Target, a FecR N-terminal domain-containing protein from Pseudomonas: MDTADDGLIGQVRLQALRRFLEIHRSPDDKDKLSALAQWLEQCPTHRQAFRELGQALAKVAEDPDVLETALEAMLLQYSAGSTRH

Starting binder, a 124-residue nanobody: EVQLVESGGGVVQPGGSLRLSCAASGFTSGIIGSYWYRQAAGIERELIASINLDDNTNYVDSVKGRFTISRDNSENTMYLQMNSLRAEDTGLYYCAALQLSRARGRIVFPYEYWGQGTLVTVSS

This is the structural model for those sequences.
Amino acid sequence: MDTADDGLIGQVRLQALRRFLEIHRSPDDKDKLSALAQWLEQCPTHRQAFRELGQALAKVAEDPDVLETALEAMLLQYSAGSTRH
Amino acid sequence: EVQLVESGGGVVQPGGSLRLSCAASGFTSGIIGSYWYRQAAGIERELIASINLDDNTNYVDSVKGRFTISRDNSENTMYLQMNSLRAEDTGLYYCAALQLSRARGRIVFPYEYWGQGTLVTVSS
């Protein structure tokens, strides 16, 4: 709805994706889990972005390997946008 | 498969106190945050307090100084102590938990679980 926040929302979504991919690859890493928990507490927008990511991933696949491929594709797409070209 | 059960709601006069409990059961490993929400009639559900796996807490301004979230990990129970209650605190109170689900050792989905809600009525 508010287009003035599109860049900020894109950055928050990129952070959510990066943090999820980290814990997906290293699910027992307590430092990464704590960092995710702290990030989720900073702002309702962070929690919403993380929830929306989970909902999107649930539509893709329940197989962890297919999920990882989708996460990497999303990350590549956001990283290209994040570099402004 | 986390099950959350709230208790402690009731009717109190303005200025009174209530303590809500949220007991978690089932497979509770991987919960990274626990939350209290409230919903007044005709309004969207509002996050009011949170506690994460490191015991860091956050509150919305309207409840700061009056409400305290806490957790007893030995009983898998979270609490909301509500003091100095006001008429505008009337509503359904829900607890929620965010769990990172696993398949074959990898985290695959965040899941959000909810309790049934407990009613708090603040009225003369």

The site was largely helical, with target loops at Pro27–Asp28 and Glu62–Asp63. The binder reached it through all three complementarity-determining regions (CDRs), chiefly CDR3. Numbering is sequential along each chain, not an antibody scheme. All structures and binding outcomes were predicted in silico, not measured. Each step changed binder residues in the baseline, the best design up to that point, and was compared with it.

## Step 1: position 105

Gly105 to Ile replaced a CDR3 residue that only grazed target Pro27. The variant was predicted to bind far worse. It could not be placed reliably on the target, possibly because the loop needed a backbone conformation that favors glycine.

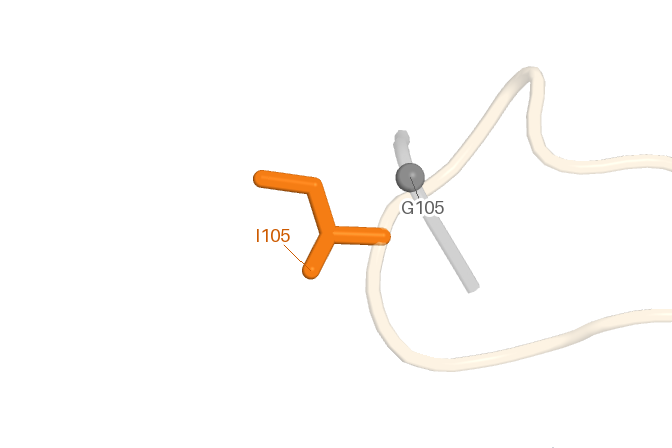
Gly105 to Ile, with old side chains gray, new ones orange and target residues, where drawn, blue. Only one of the repeated predictions is pictured each time, with dashes for its possible hydrogen bonds; the text counts only contacts that most of the models share.

## Step 2: positions 98, 103 and 109

Leu98 to Phe, Ala103 to Gly and Phe109 to Gly were combined in CDR3. Leu98 had touched target Phe50, Ala103 had grazed target Pro64, and Phe109 had met target Leu57 and Glu62. The changes boosted predicted binding and became the baseline. Phe98 lay against target Leu40, Arg47, Phe50 and Arg51, while both glycines made little contact. The ring plausibly filled this patch better, although no change was isolated.

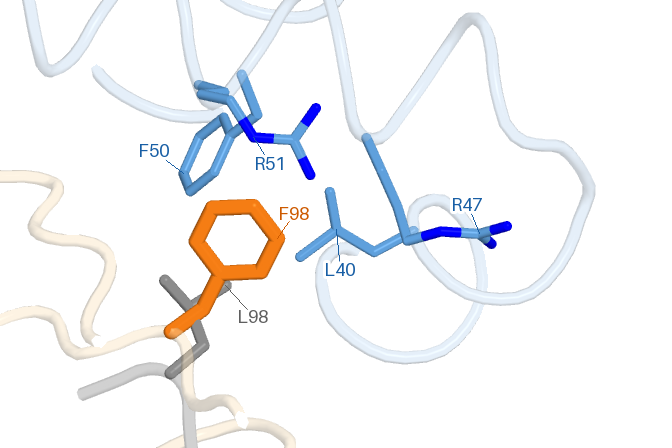
Leu98 to Phe, with target Leu40, Arg47, Phe50 and Arg51.

## Step 3: position 98

Phe98 to Tyr added a hydroxyl to the ring among target Leu40, Arg47, Phe50 and Arg51. The computed verdict was strongly detrimental. No dependable pose emerged, suggesting that the hydroxyl lacked room or a hydrogen-bond partner.

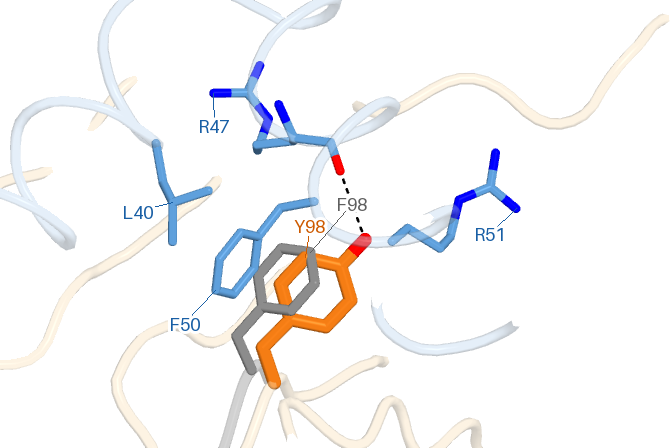
Phe98 to Tyr, with target Leu40, Arg47, Phe50 and Arg51.

## Step 4: positions 102, 105 and 108

Arg102 to Met came with Gly105 to Ala and Val108 to Leu. Arg102 had paired with target Asp28 and, like Gly105, lain by target Pro27; Val108 had touched target Leu67. The predicted consequence for complex formation was a large loss. The pose was uncertain, and the lost charge, lost glycine or added bulk could each have contributed.

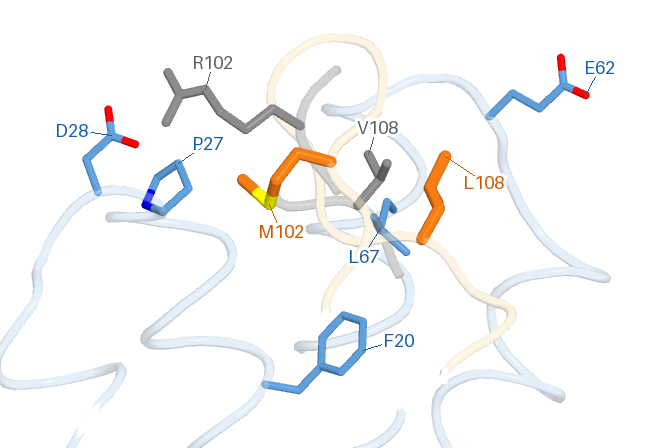
Val108 to Leu and Arg102 to Met, with target Pro27, Asp28 and Leu67.

## Step 5: positions 105, 106 and 112

Gly105 to Met, Arg106 to Tyr and Glu112 to Gln replaced the glycine near target Pro27 and the respective salt-bridge partners of target Glu68 and Arg51. The variant was expected to bind much less well. No reliable complex was obtained; the missing charges and the missing glycine were both possible causes.

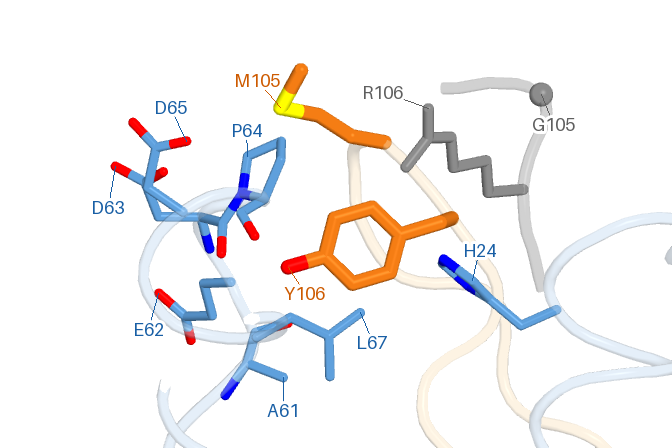
Arg106 to Tyr and Gly105 to Met, with target His24, Pro64 and Asp65.

## Step 6: position 100

Leu100 to Lys put a charge on a CDR3 position resting against target Phe20, Ile23 and Phe50. It improved modelled binding and was carried forward. Lys100 hydrogen-bonded to the backbone of target Pro27 and took over the salt bridge to target Asp28 from binder Arg102. These polar contacts apparently outweighed the lost hydrophobic packing.

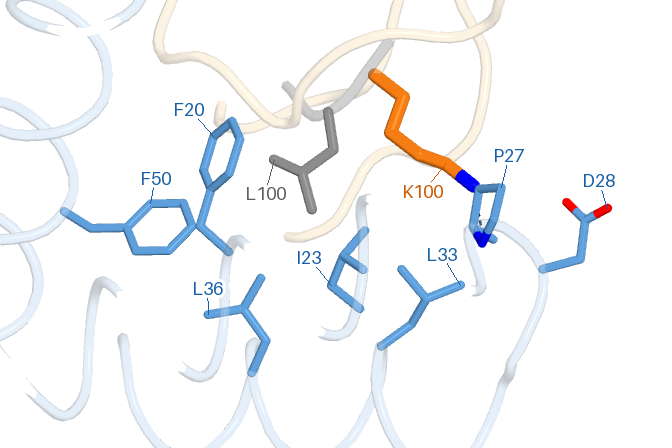
Leu100 to Lys, with target Ile23, Pro27, Asp28 and Phe50.

## Step 7: position 32

Ile32 to Trp enlarged a CDR1 side chain touching target Leu33, Leu36 and Ala37. The prediction judged it highly detrimental. The binder found no reliable placement, probably because the indole was too bulky against this helix.

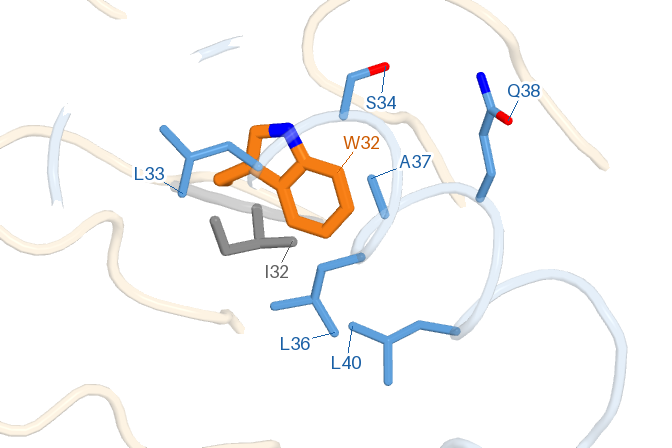
Ile32 to Trp, overlaid on the earlier pose, with target Leu33, Leu36 and Ala37.

## Step 8: positions 32, 54 and 58

Ile32 to Val, at the same helix, accompanied Asp54 to Ile and Asn58 to Gln in CDR2. Asp54 had hydrogen-bonded to target Ser34, and Asn58 had brushed target Glu41. Predicted complex formation suffered a large loss. With the pose unresolved, reduced packing and the lost hydrogen bond remained only candidate explanations.

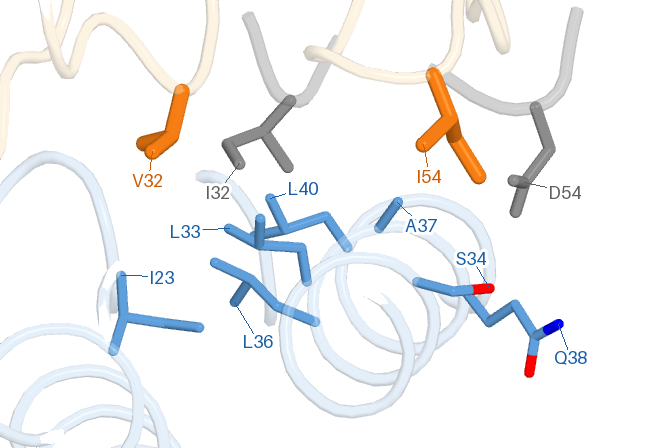
Ile32 to Val and Asp54 to Ile, with target Leu33, Ser34, Leu36 and Ala37.

## Step 9: position 106

Arg106 to Ile replaced a residue that now lay against target Pro64 and paired with target Asp65. The variant was predicted to bind far worse. Ile106 held no steady contact, and binder Arg104 lost its salt bridge to target Glu62. A short, nonpolar side chain seemed ill suited to this acidic stretch.

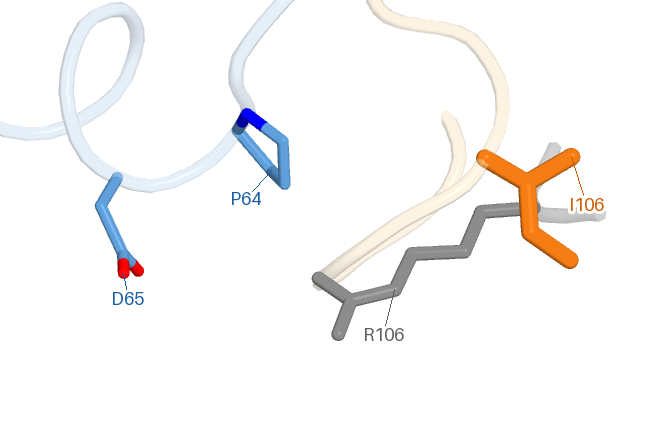
Arg106 to Ile, with target Pro64 and Asp65.

## Step 10: positions 98, 104 and 111

Phe98 to Met, Arg104 to Tyr and Tyr111 to Arg were combined. Phe98 had touched target Leu40, Arg47 and Phe50, Arg104 had paired with target Glu62, and Tyr111 had met target Phe20 and Gly54. Together they sharply reduced computed binding. No trustworthy pose remained, perhaps because two packed rings and an ion pair were removed at once.

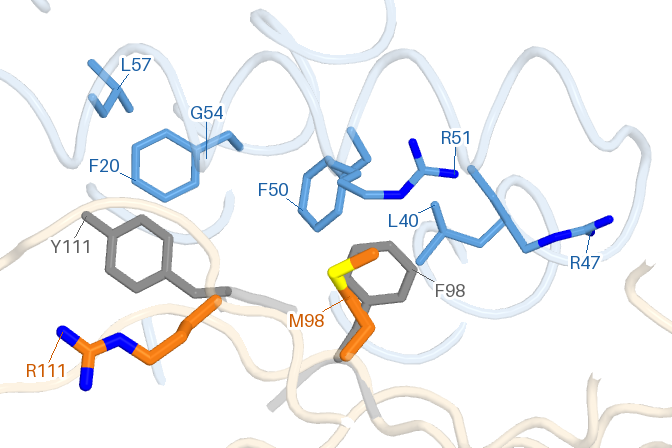
Phe98 to Met and Tyr111 to Arg, with target Phe20, Leu40, Phe50 and Gly54.

## Step 11: position 35

Tyr35 to Gln removed a CDR1 ring lying against target Arg47. The computed verdict was severely detrimental. The complex could not be modelled reliably; glutamine may have lacked the broad face needed to support the arginine.

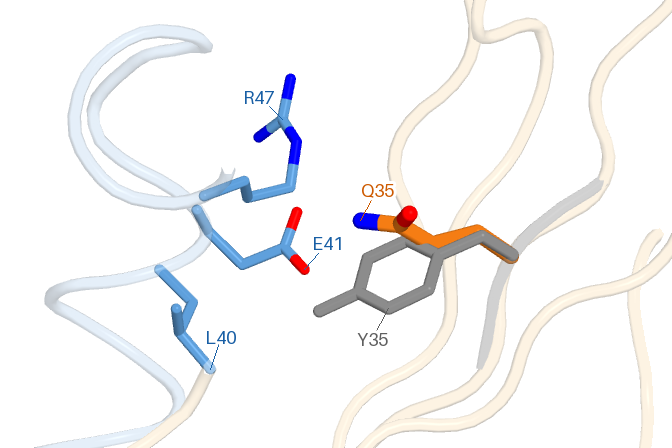
Tyr35 to Gln, overlaid on the earlier pose, with target Leu40, Glu41 and Arg47.

## Step 12: position 103

Gly103 to Ala restored the starting residue where glycine had no steady target contact. The predicted consequence was a gain, giving a new baseline. Ala103 only grazed target Glu62 and Pro64, but binder Arg104 gained packing against target Asp63 and Pro64. The methyl group may have steadied the loop.

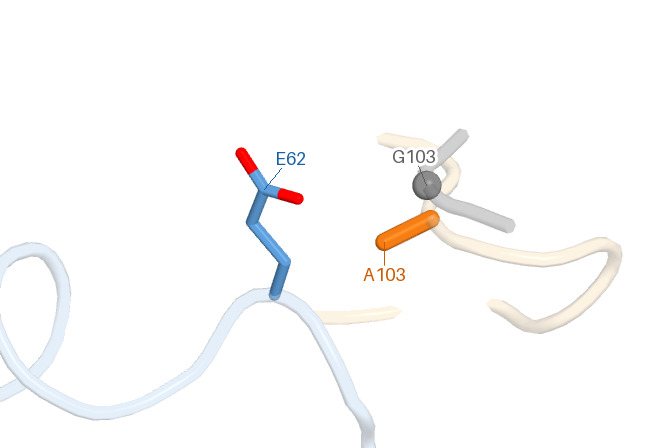
Gly103 to Ala, with target Glu62.

## Step 13: positions 106, 109 and 111

Arg106 to Tyr came with Gly109 to Ser and Tyr111 to Asn. Arg106 had engaged target Pro64 and Asp65, Gly109 had skimmed target Phe20, Ile23 and His24, and Tyr111 had covered target Phe20 and Gly54. The variant was expected to bind far more weakly. Its pose was uncertain; losing the arginine may have sufficed, given step 9.

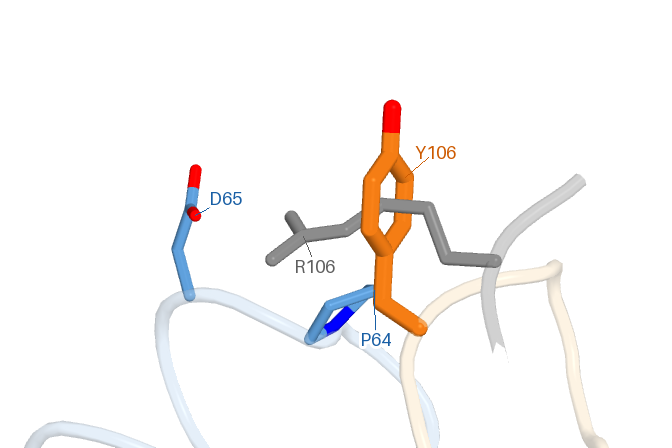
Arg106 to Tyr, with target Pro64 and Asp65.

## Step 14: position 111

Tyr111 to Phe removed the hydroxyl from the ring against target Phe20 and Gly54. This boosted predicted binding and was retained. Phe111 kept both contacts and added target Ala61, suggesting that this nonpolar surface preferred a wholly hydrophobic ring.

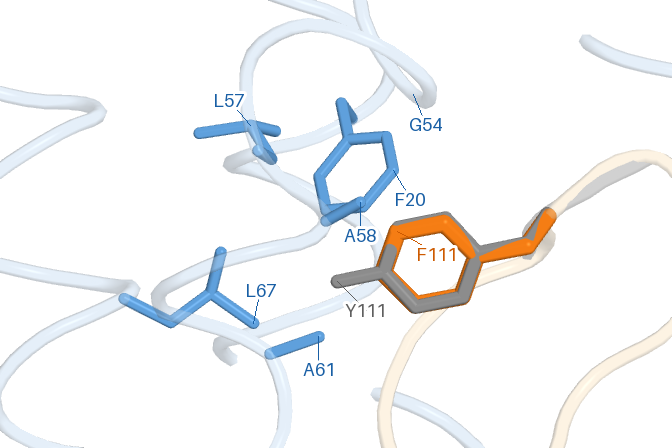
Tyr111 to Phe, with target Phe20, Gly54 and Ala61.

## Step 15: positions 53, 100 and 106

Leu53 to Val, Lys100 to Pro and Arg106 to Tyr were combined. Leu53, in CDR2, had touched target Leu33, Ser34 and Ala37; Lys100 had met target Pro27 and Leu33; Arg106 had held target Pro64 and Asp65. The computed verdict was strongly detrimental. In a shifted pose, Val53 only brushed target Ser34, Pro100 made no steady contact, and Tyr106 lay against target Pro64 and Leu67. The lost hydrogen bond and salt bridge likely contributed.

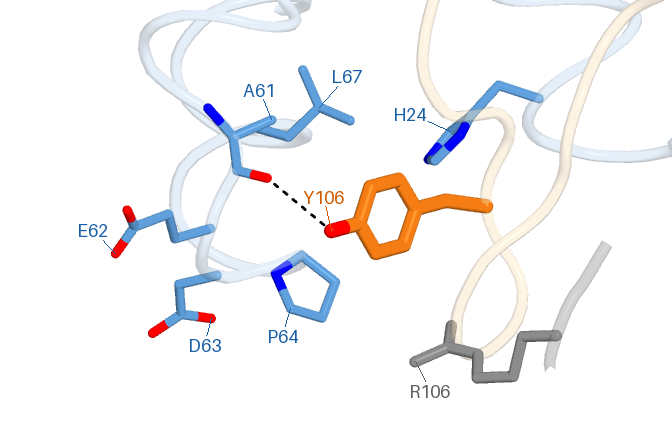
Arg106 to Tyr, with the old binder overlaid on the new pose, beside target Pro64 and Leu67.

## Step 16: position 100

Lys100 to Leu reverted the residue that bonded to the backbone of target Pro27 and touched target Leu33. The predicted consequence was a loss. Leu100 returned to target Ile23 and Phe50, and binder Arg102 regained target Asp28, but binder Tyr37 lost its hydrogen bond to target Arg51. As in step 6, reaching the target loop appeared more valuable than the packing.

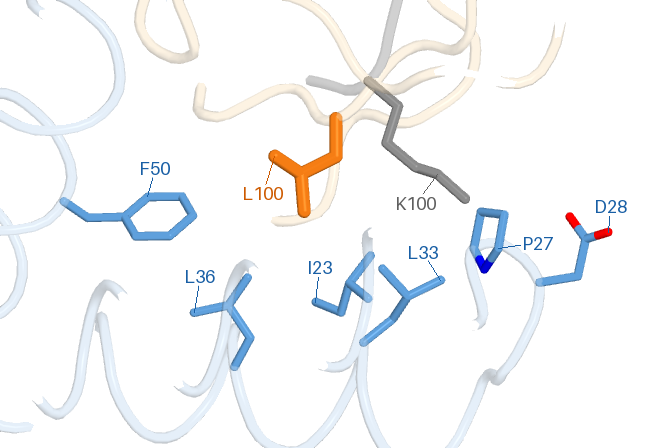
Lys100 to Leu, with target Ile23, Pro27, Leu33 and Phe50.

## Step 17: positions 56, 100 and 106

Asn56 to Phe, Lys100 to Ile and Arg106 to Met replaced a CDR2 residue grazing target Glu41 and the polar partners of target Pro27 and Asp65. The variant was predicted to bind far worse. The pose moved, leaving Phe56 without steady contact, Ile100 against target Leu36 and Phe50, and Met106 on target Pro64. Hydrophobic contact apparently could not replace the polar bonds.

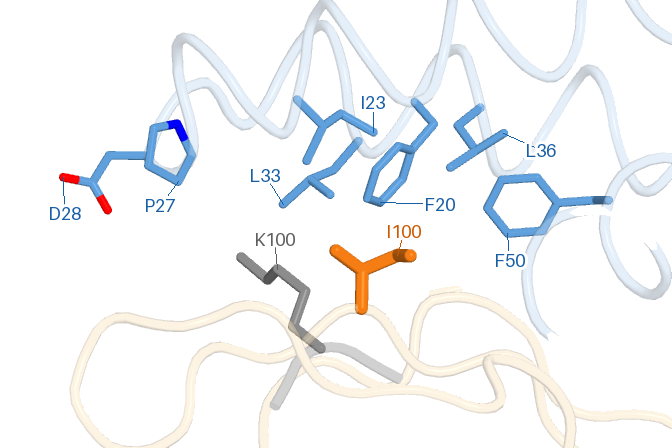
Lys100 to Ile, with target Pro27, Leu36 and Phe50.

## Step 18: position 106

Arg106 to Pro replaced the side chain spanning target Pro64 and Asp65. It greatly reduced modelled binding. The binder shifted, Pro106 only grazed target Glu62, and Lys100 lost its bond to target Pro27. Proline may have distorted the loop besides removing the charge.

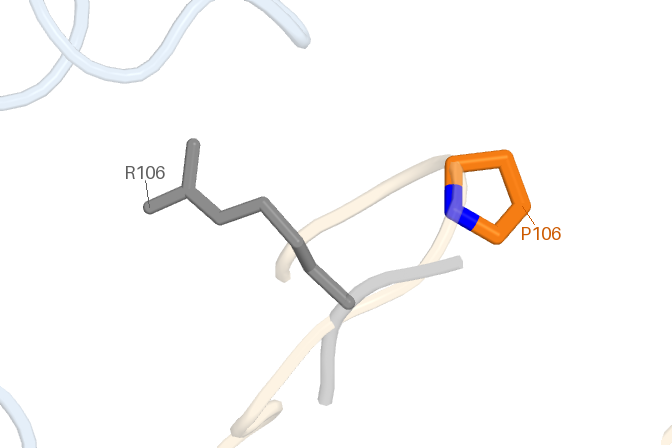
Arg106 to Pro, with the old binder overlaid on the new pose.

## Step 19: position 106

Arg106 to Gly removed the side chain engaging target Pro64 and Asp65 altogether. The computed verdict was again highly detrimental. Gly106 made no lasting contact, and binder Ala103 lost its packing against target Glu62 and Pro64. Since isoleucine, proline and glycine all fared badly, arginine's reach and charge probably mattered.

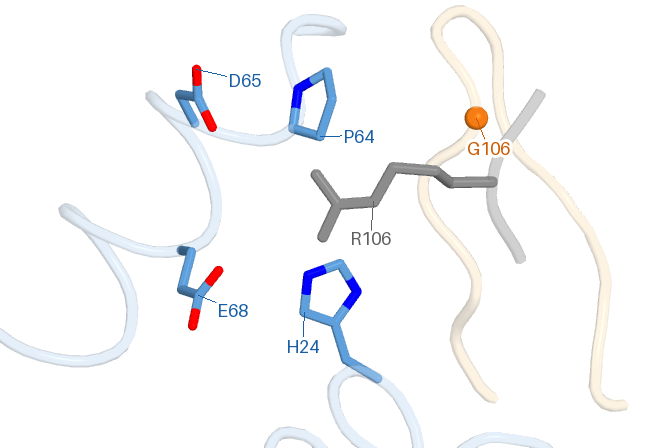
Arg106 to Gly, with target His24, Pro64, Asp65 and Glu68.

## Final design

The best design came from step 14: EVQLVESGGGVVQPGGSLRLSCAASGFTSGIIGSYWYRQAAGIERELIASINLDDNTNYVDSVKGRFTISRDNSENTMYLQMNSLRAEDTGLYYCAAFQKSRARGRIVGPFEYWGQGTLVTVSS

It carried Leu98 to Phe, Leu100 to Lys, Phe109 to Gly and Tyr111 to Phe. Its interface was modelled with confidence, and it was predicted to bind far better than the start.

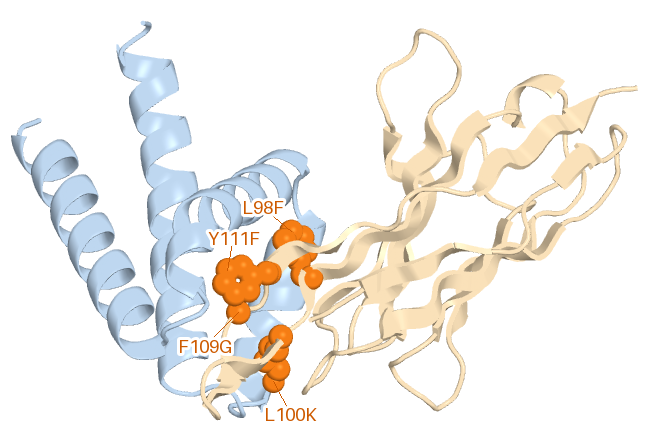
The final complex, with the target pale blue, the binder pale orange and side chains differing from the start as orange spheres.

The predictions favored a CDR3 combining hydrophobic rings with long, positively charged side chains. Phe was preferred to Tyr both at binder position 98, against target Leu40, Arg47 and Phe50, and at 111, against target Phe20, Gly54 and Ala61. Binder Lys100 reached the backbone of target Pro27, while Arg104 and Arg106 paired with target Asp63 and Asp65. Binder Glu112 supplied the opposite charge for target Arg51, and small residues suited the loop, with Ala at 103 and Gly at 105.

Outside CDR3, the favored design kept a medium aliphatic residue at 32 against target Leu36 and Ala37, and an aromatic at 35 against target Arg47. Binder Tyr37, Asn52 and Asp54 hydrogen-bonded to target Arg51, Glu41 and Ser34, respectively, though none was tested alone. The predictions argued most clearly against replacing Arg106, adding bulk at 32 or 105, adding a hydroxyl at 98, or removing the ring at 35.